Client: The target is a pentapeptide repeat-containing protein from Brachybacterium, possibly a single domain of it, and the binder is a 65-residue minibinder.

Target: MTAHTTVLQHARLTETRIERLNAPVLDATRSTWRDVELSGSRIGALDIYDAGIRSTRFTGSKFDWINLRSSSLEDVLFEDCTIEELDLSGATATRVAFVNCRVGSLALAHATLKDVDLRGLEIGAIGNLEGLAGATLDAQQVTTLAPVFASHLGIRVEG

Starting design: MTFTITHKGVRVVIEVDDDANVRYVADESKLKPGYELVVNVSAYRDEDGDTIKVYIFIEIRRKRR

Predicted structure:
């Protein structure tokens, strides 16, 4: 089976909906997204490195990897999505939310978050916990993640 | 591979087959008078032979006289 890579590098996506894109790779590095919806899609690697993303929704979709490194996000919603690895390292994110989503691994090295709502999000692992500054978790999430917080701080948990 | 891009209310359904042939169908019913839809979709098999790269350009612009 031939793999398809959809290339939107440096693209300006405005007032655009993308539906049912089933691709091993969507290359949208250094792109600009404004008033966009990506829905009903299955993507192995969504590469949106160094991108500007505003007023955008990802709905009903499955991703193995989303690369948001060094990207700027403003008013972004993930709804009904499964994401195995979400990389926000070096990203700036303002007003981002997740509804009915699961994230297997969340990477936050050098991320800057403001009003990022993670409540209710199922999170399997978090990298670079200092990047969580600016996010909102619910109490159950904090309890579940306590061993991860302790490990990050070098605290041994015995007994 | 078949997927849909709706740009500024104009729906374009794009199909790319395993031989890198591209077809598309656009519903131009929502174009404003005096405007045209420009669609350029190209696909080619890259040097590794296992990957088809698909490049998409969709624009709505004022017609020239």
């Amino acid at each position: 089976m031939t793999a398809h890579t959809t290339v939107l590098q440096h693209a300006r996506l405005t007032e655009t909906r993308i539906e049912r894109l089933n691709a091993p790779v969507l290359d949208a590095t250094r792109s600009t997204w404004r008033d966009v919806e990506l829905s009903g899609s299955r993507i192995g690697a969504l590469d949106i490195y160094d991108a500007g993303i505003r007023s955008t929704r990802f709905t009903g979709s499955k991703f193995d990897w989303i690369n948001l490194r060094s990207s700027s996000l403003e008013d972004v919603l993930f709804e009904d999505c499964t994401i195995e690895e979400l990389d926000l390292s070096g990203a700036t994110a303002t007003r981002v939310a997740f509804v009915n989503c699961r994230v297997g691994s969340l990477a936050l090295a050098h991320a800057t978050l403001k009003d990022v709502d993670l409540r209710g999000l199922e999170i399997g692992a978090i990298g670079n916990l200092e990047g969580l500054a600016g996010a909102t978790l619910d109490a159950q999430q904090v309890t579940t993640l306590a061993p991860v917080f302790a490990s990050h701080l070098g605290i041994r948990v015995e007994g | 591979m078949t997927f849909t891009i709706t740009h500024k209310g104009v729906r374009v359904v794009i199909e790319v087959d395993d031989d890198a042939n591209v077809r598309y169908v656009a519903d131009e019913s929502k174009l404003k008078p005096g405007y045209e839809l420009v669609v350029n979709v190209s696909a080619y098999r890259d040097e590794d032979g296992d990957t088809i790269k698909v490049y998409i350009f969709i624009e709505i612009r004022r017609k020239r006289r």

How does the binder sit?

Consultant: All structures and binding effects here are computed predictions, not experimental findings. The binder lays two strands alongside the target's N-terminal region. In strand 1, Thr4 and Thr6 make backbone hydrogen bonds with the target's Glu19 and Arg17, and the following loop pairs with target Glu15. In strand 5, Ile52 and Val54 pair with the target's Ala3, Thr5 and Val7.

Client: What does F57Y do to the binder?

Consultant: Phe57, in strand 5, has no stable contact with the target, and the mutation is predicted to be neutral. Tyrosine finds no partner either, although binder Arg45 gains a hydrogen bond to target Thr2. The added hydroxyl probably has nothing to reach.

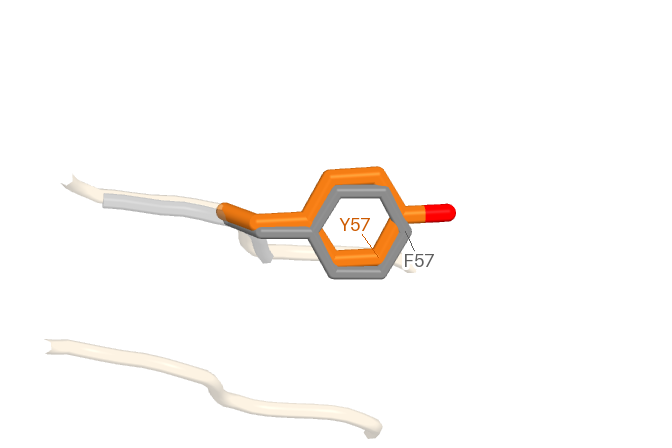
F57Y, with no target residue near enough to draw; close-ups show the old side chain in gray, the new in orange and target residues in blue. Throughout, dashed lines are the polar contacts of just the one model drawn; the text follows the consensus of the predictions, so the two can differ.

Client: And H7M, in strand 1?

Consultant: His7 hydrogen bonds to the target's Thr16 and to the backbone of its Thr14. The mutant ranks about level with the parent sequence. Methionine loses those bonds and only brushes target Arg12 through Thr16, so a side chain of similar size can apparently stand in.

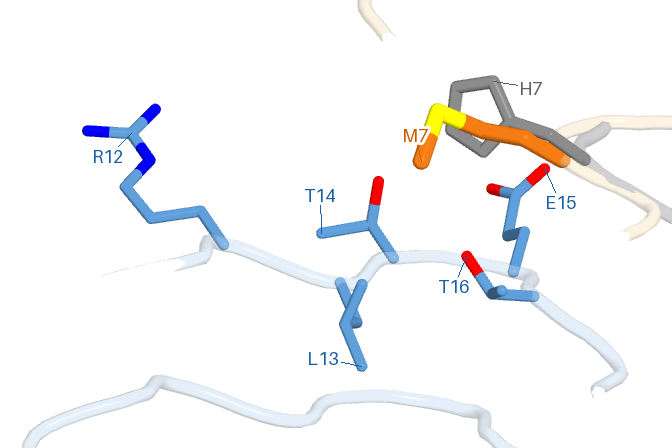
H7M beside target Arg12 through Thr16.

Client: What about I56P?

Consultant: Ile56, in strand 5, only grazes the target's Thr6, Val7 and Leu8. Predicted affinity increases sharply, and this mutant becomes the parent sequence. Proline packs against target Thr6 and Leu8. Proline often disrupts strands, but here its ring probably fits the surface while holding the backbone in a suitable shape.

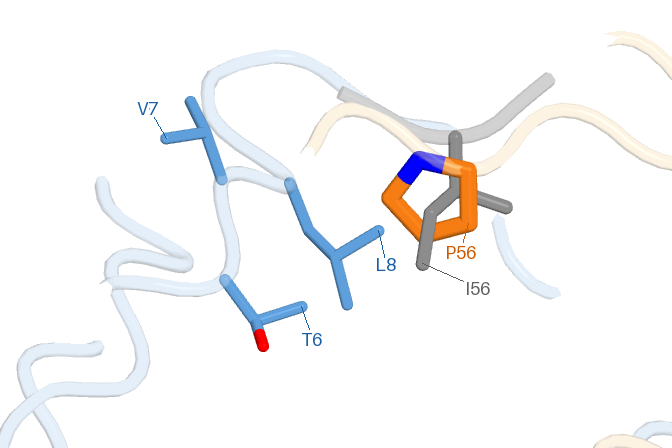
I56P with target Thr6, Val7 and Leu8.

Client: What happens with F3G?

Consultant: Phe3, in strand 1, rests against target Leu21. Removing its ring leaves predicted affinity essentially unchanged. Glycine hardly touches the target, but hydrogen bonds appear from binder Met1 and Asp18 to target His4, and between the backbones of binder Thr2 and target Asn22. These may offset the lost packing.

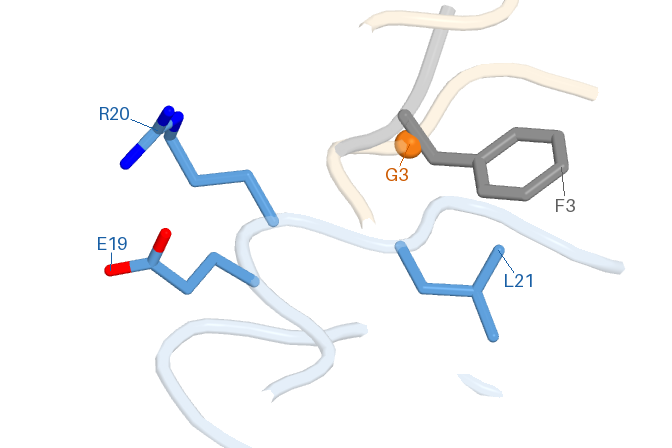
F3G near target Glu19, Arg20 and Leu21.

Client: How does K8M fare?

Consultant: Lys8, in the loop after strand 1, packs against target Glu15 and shares a backbone hydrogen bond with it. The predicted effect is neutral. Methionine keeps both interactions, which suggests that the positive charge matters little, even beside a glutamate.

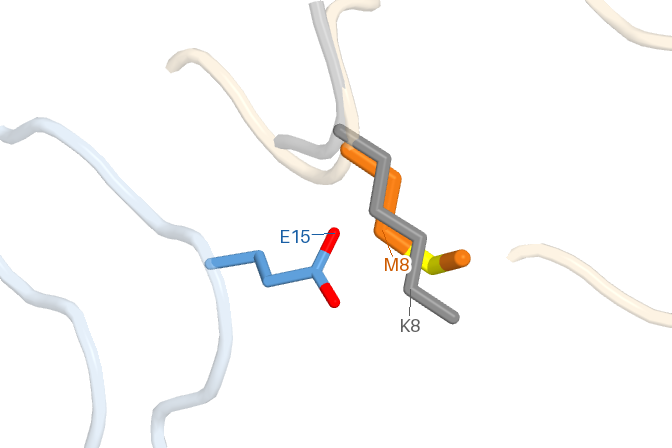
K8M next to target Glu15.

Client: What does D18E do?

Consultant: The binder's Asp18 sits in a loop, in slight contact with target Thr2 and His4. The mutation is predicted to weaken binding. Glutamate, with the same charge and a longer reach, skims target Met1 and Thr2 instead. Such faint contacts don't explain the decline.

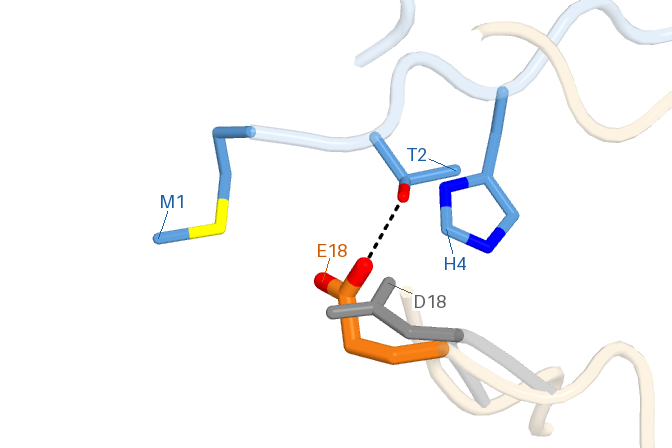
D18E near target Met1, Thr2 and His4.

Client: And Y55F, in strand 5?

Consultant: Tyr55 leans on target Val7. The mutant ranks about the same as the parent sequence. Phenylalanine preserves that packing, so the ring seems to supply the contact without help from the hydroxyl.

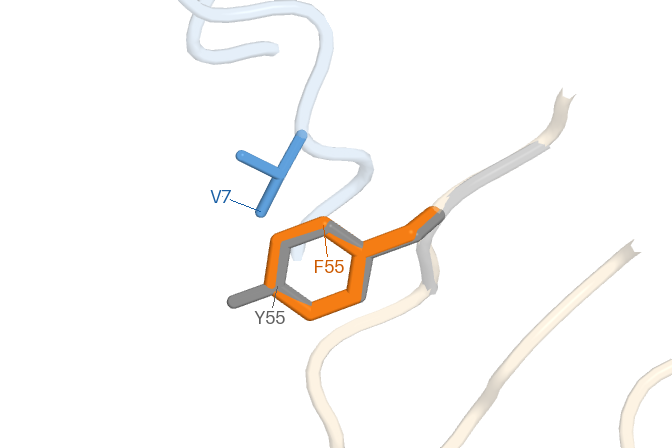
Y55F beside target Val7.

Client: What about T4N?

Consultant: Binder Thr4 pairs through its backbone with target Glu19, and the swap is predicted to be neutral. Asparagine keeps the hydrogen bond and adds some packing on Glu19. The main chain probably does the useful work, and either small polar residue allows it.

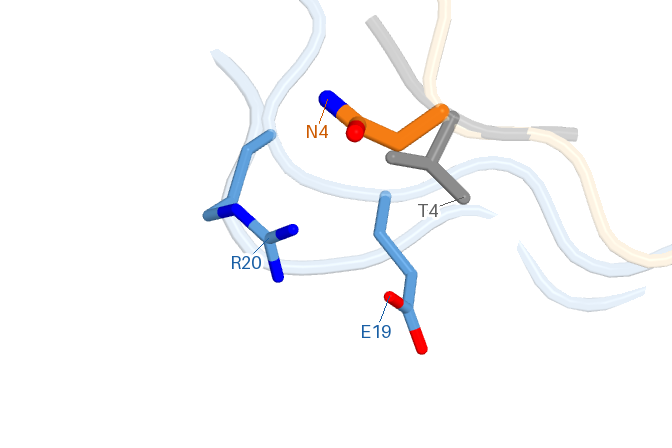
T4N with target Glu19 and Arg20.

Client: Does V54L change anything?

Consultant: Val54 makes strand 5's backbone hydrogen bonds to target Thr5 and Val7. Predicted affinity holds steady. Leucine retains the bonds, while binder Val16 loses its packing on target His4. The pairing appears to tolerate a somewhat larger aliphatic side chain.

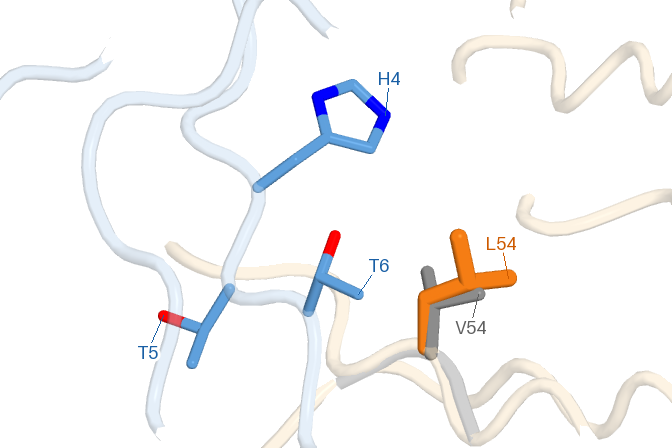
V54L alongside target His4, Thr5 and Thr6.

Client: What of R11Q, in strand 2?

Consultant: Arg11 lies near the target's like-charged Arg20 in the starting design, but in the parent sequence it merely grazes target Glu19. The ranking hardly moves. Glutamine makes the same light contact, so the charge probably counts for little at this peripheral position.

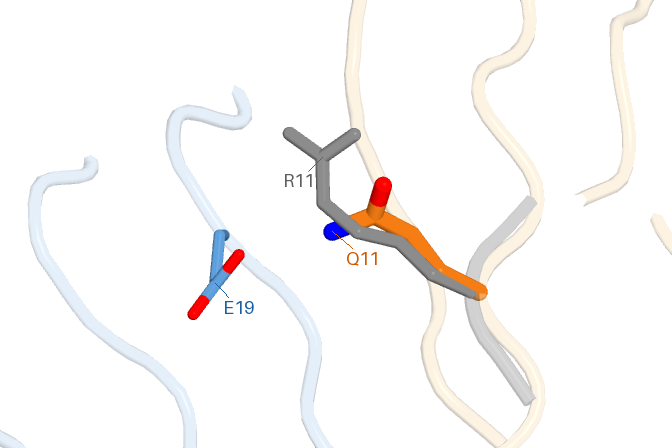
R11Q near target Glu19.

Client: How about I52D?

Consultant: Ile52, in strand 5, packs on target Thr2 and His4, with backbone hydrogen bonds to target Ala3 and Thr5. The mutation is predicted to strengthen binding greatly, and it joins I56P in the parent sequence. Aspartate gives up the packing and pairs with target His4 and Thr5 instead.

The target's N-terminus settles differently around it. Binder Met1 moves from His4 to the target's Thr2 and Ala3, and binder Asp18 packs on target Met1. Binder Val16 loses its contact with His4, and Asp50 its backbone bond to Ala3. A short, polar side chain may permit an arrangement that a bulkier one obstructs.

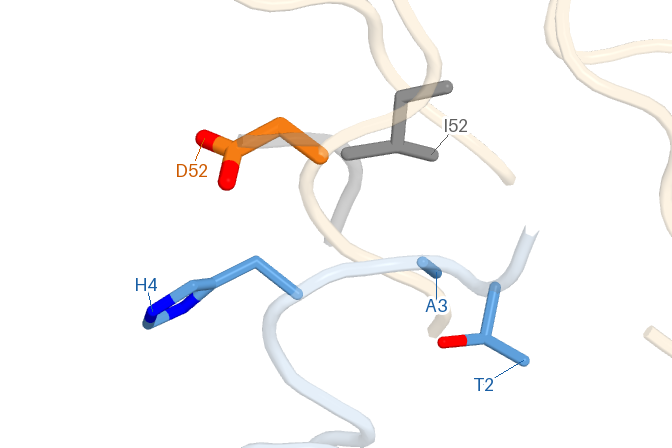
I52D with target Thr2, Ala3 and His4.

Client: What does F3L do on this parent sequence?

Consultant: Phe3 still packs on target Leu21. With leucine, the mutant ranks lower. The Leu21 contact survives, but binder Met1 loses target Thr2, binder Thr51 loses target Ala3, and binder Arg11 approaches target Arg20. These shifts may contribute, but since glycine is tolerated on the earlier parent sequence, size alone is no explanation.

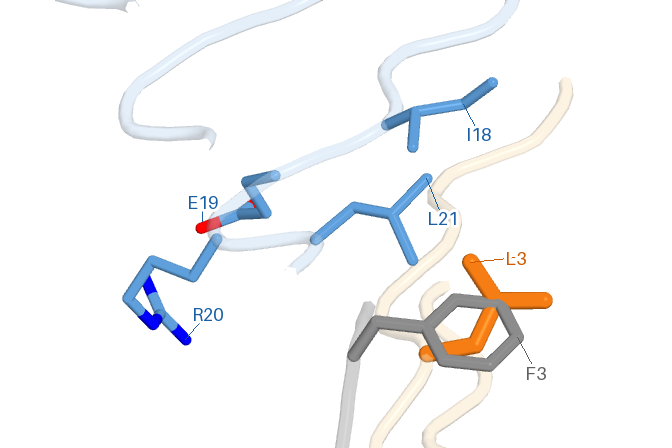
F3L beside target Ile18, Glu19, Arg20 and Leu21.

Client: And H7G?

Consultant: His7 still has its hydrogen bonds to target Thr14 and Thr16. The predicted effect is strongly negative. Glycine only just reaches target Glu15, the neighboring Lys8 loses its backbone bond to that residue, and binder Met1 leaves target Thr2 and Ala3. Given that methionine is tolerated earlier, the likely need is for a side chain that fills the space and steadies the strand's end.

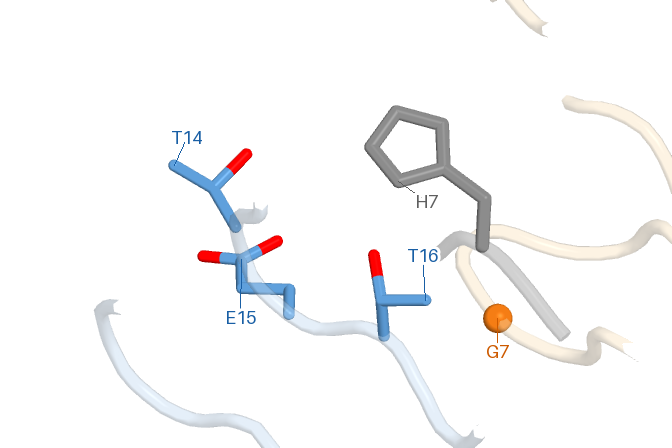
H7G with target Thr14, Glu15 and Thr16.

Client: What happens with D52Y?

Consultant: Asp52 pairs with the backbone of target His4 and Thr5. This mutant ranks far below the parent sequence. Tyrosine restores the isoleucine pattern, packing on target Thr2 and His4 and pairing with Ala3 and Thr5. Binder Met1 and Asp18 lose their contacts with the target's first residues. Both bulky side chains thus seem to hold the N-terminus in a less favorable arrangement, though size and charge can't be separated here.

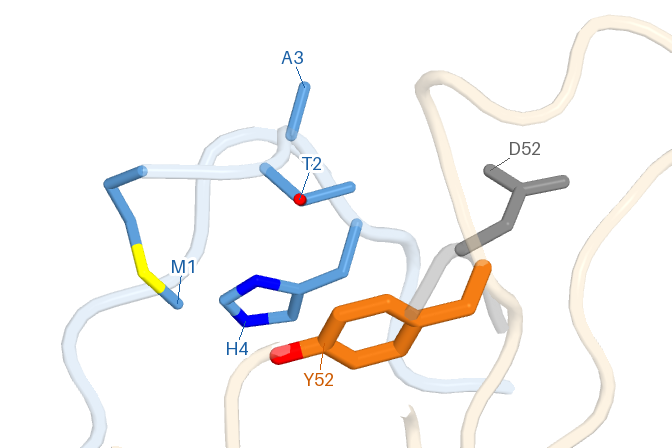
D52Y with target Met1, Thr2, Ala3 and His4.

Client: What does D18E do with Asp52 in place?

Consultant: Binder Asp18 now packs against target Met1. This time the mutation is predicted to be neutral. Glutamate keeps the contact, so the rearranged N-terminus may accommodate either length. The same mutation can fare differently on different parent sequences.

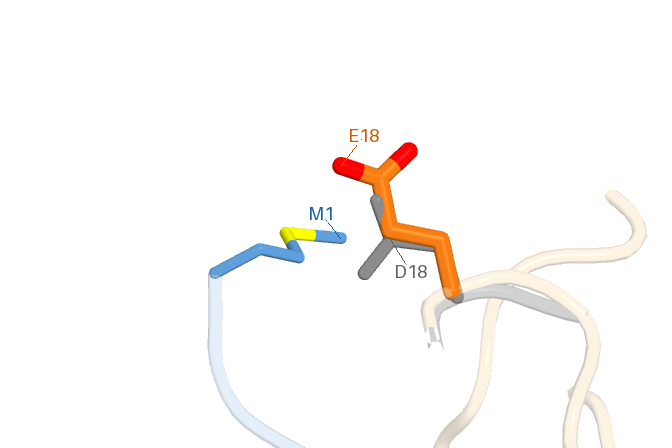
D18E next to target Met1.

Client: How does P56G fare?

Consultant: Pro56 sits against target Thr6 and Leu8. Predicted affinity decreases steeply. Glycine makes only glancing contact with target Val7 and Leu8. It removes the ring's packing surface and frees the backbone, and either could be costly.

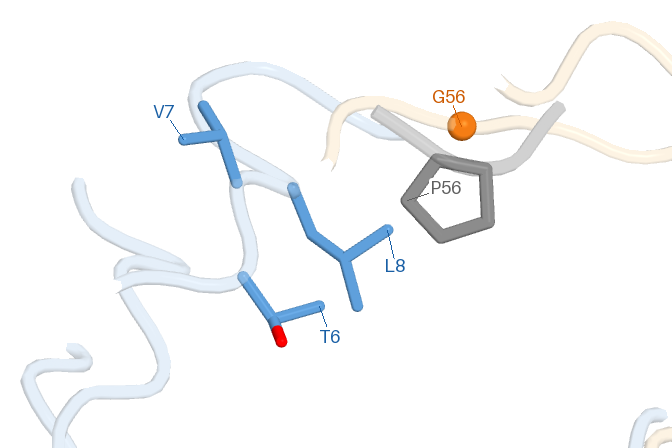
P56G with target Thr6, Val7 and Leu8.

Client: What about T6D, in the binder's strand 1?

Consultant: Binder Thr6 has a backbone hydrogen bond to target Arg17. The mutation is predicted to be strongly deleterious. Aspartate keeps the bond and packs on Arg17, but forms no salt bridge with it. Binder Arg11 gains one with target Glu19 while nearing the like-charged Arg20, and binder Met1 and Thr51 lose packing on target Thr2 and Ala3, respectively. Threonine favors strands much more than aspartate does, which may outweigh any attraction to the arginine.

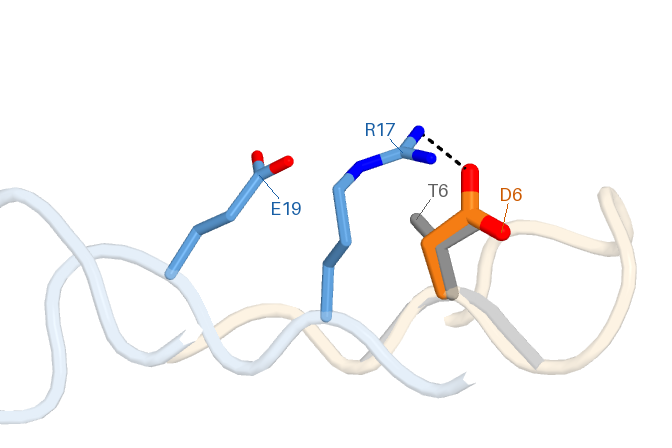
T6D beside target Arg17 and Glu19.

Client: And K53Y?

Consultant: Lys53, in strand 5, lightly touches target Thr5 and Val7. Tyrosine is predicted to weaken binding. It packs on both residues, but binder Met1 shifts from target Thr2 and Ala3 to His4 and Leu21, and binder Asp18 loses target Met1. The local gain probably comes at the expense of the N-terminal arrangement.

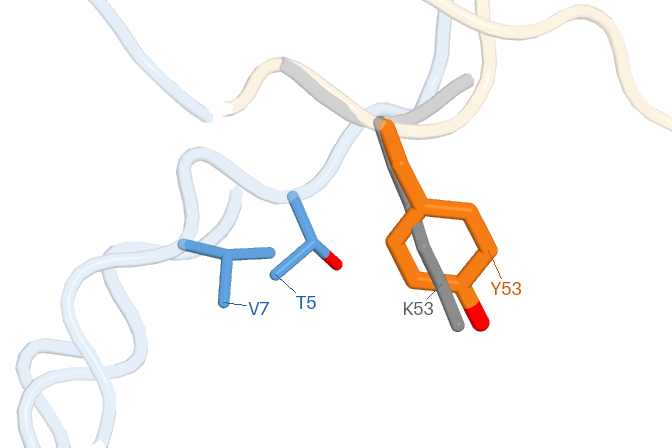
K53Y with target Thr5 and Val7.

Client: What does P56T do?

Consultant: It replaces the ring that packs on target Thr6 and Leu8, and the mutant ranks much lower. Threonine only skims target Thr6, Val7 and Leu8, while binder Met1 and Thr51 lose their packing around target Thr2 and Ala3. Isoleucine, glycine and threonine all fall well short of proline, which points to its particular shape and rigidity.

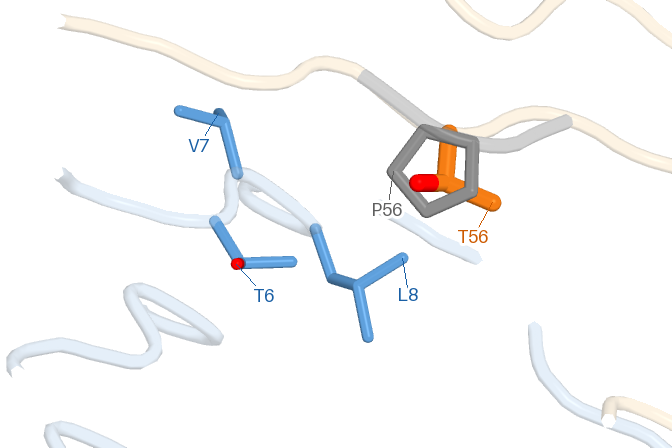
P56T with target Thr6, Val7 and Leu8.

Client: Which design comes out best overall?

Consultant: The one carrying I52D+I56P. It ranks far higher than the starting design, and its interface is predicted with confidence.

Final design: MTFTITHKGVRVVIEVDDDANVRYVADESKLKPGYELVVNVSAYRDEDGDTDKVYPFIEIRRKRR

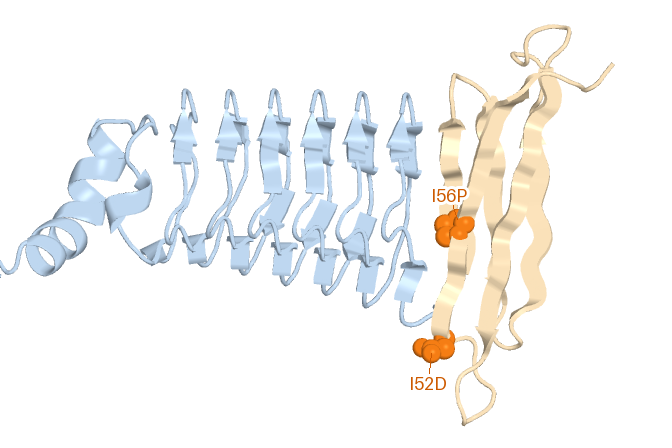
The final complex, with the target in pale blue, the binder in pale orange and the side chains that differ from the start as orange spheres.

Client: So what does this target want from a binder?

Consultant: The predictions favor backbone pairing along two stretches: binder positions 4, 6 and 8 with target Glu19, Arg17 and Glu15, and binder positions 52 and 54 with target His4, Thr5 and Val7. They favor proline at 56, against target Thr6 and Leu8, and short, polar aspartate at 52, with binder Met1, Asp18 and Thr51 packing on the target's first residues. Position 6 does better with strand-forming threonine, and position 7 with a substantial side chain such as histidine or methionine. Positions 4, 8, 11, 54, 55 and 57 each tolerate the one substitution tried.

They disfavor bulky residues at 52, tyrosine at 53, leucine at 3, aspartate at 6, glycine at 7, and each alternative to proline tried at 56. In these models, extra side-chain contact tends not to pay when it unsettles the fit at the target's N-terminus.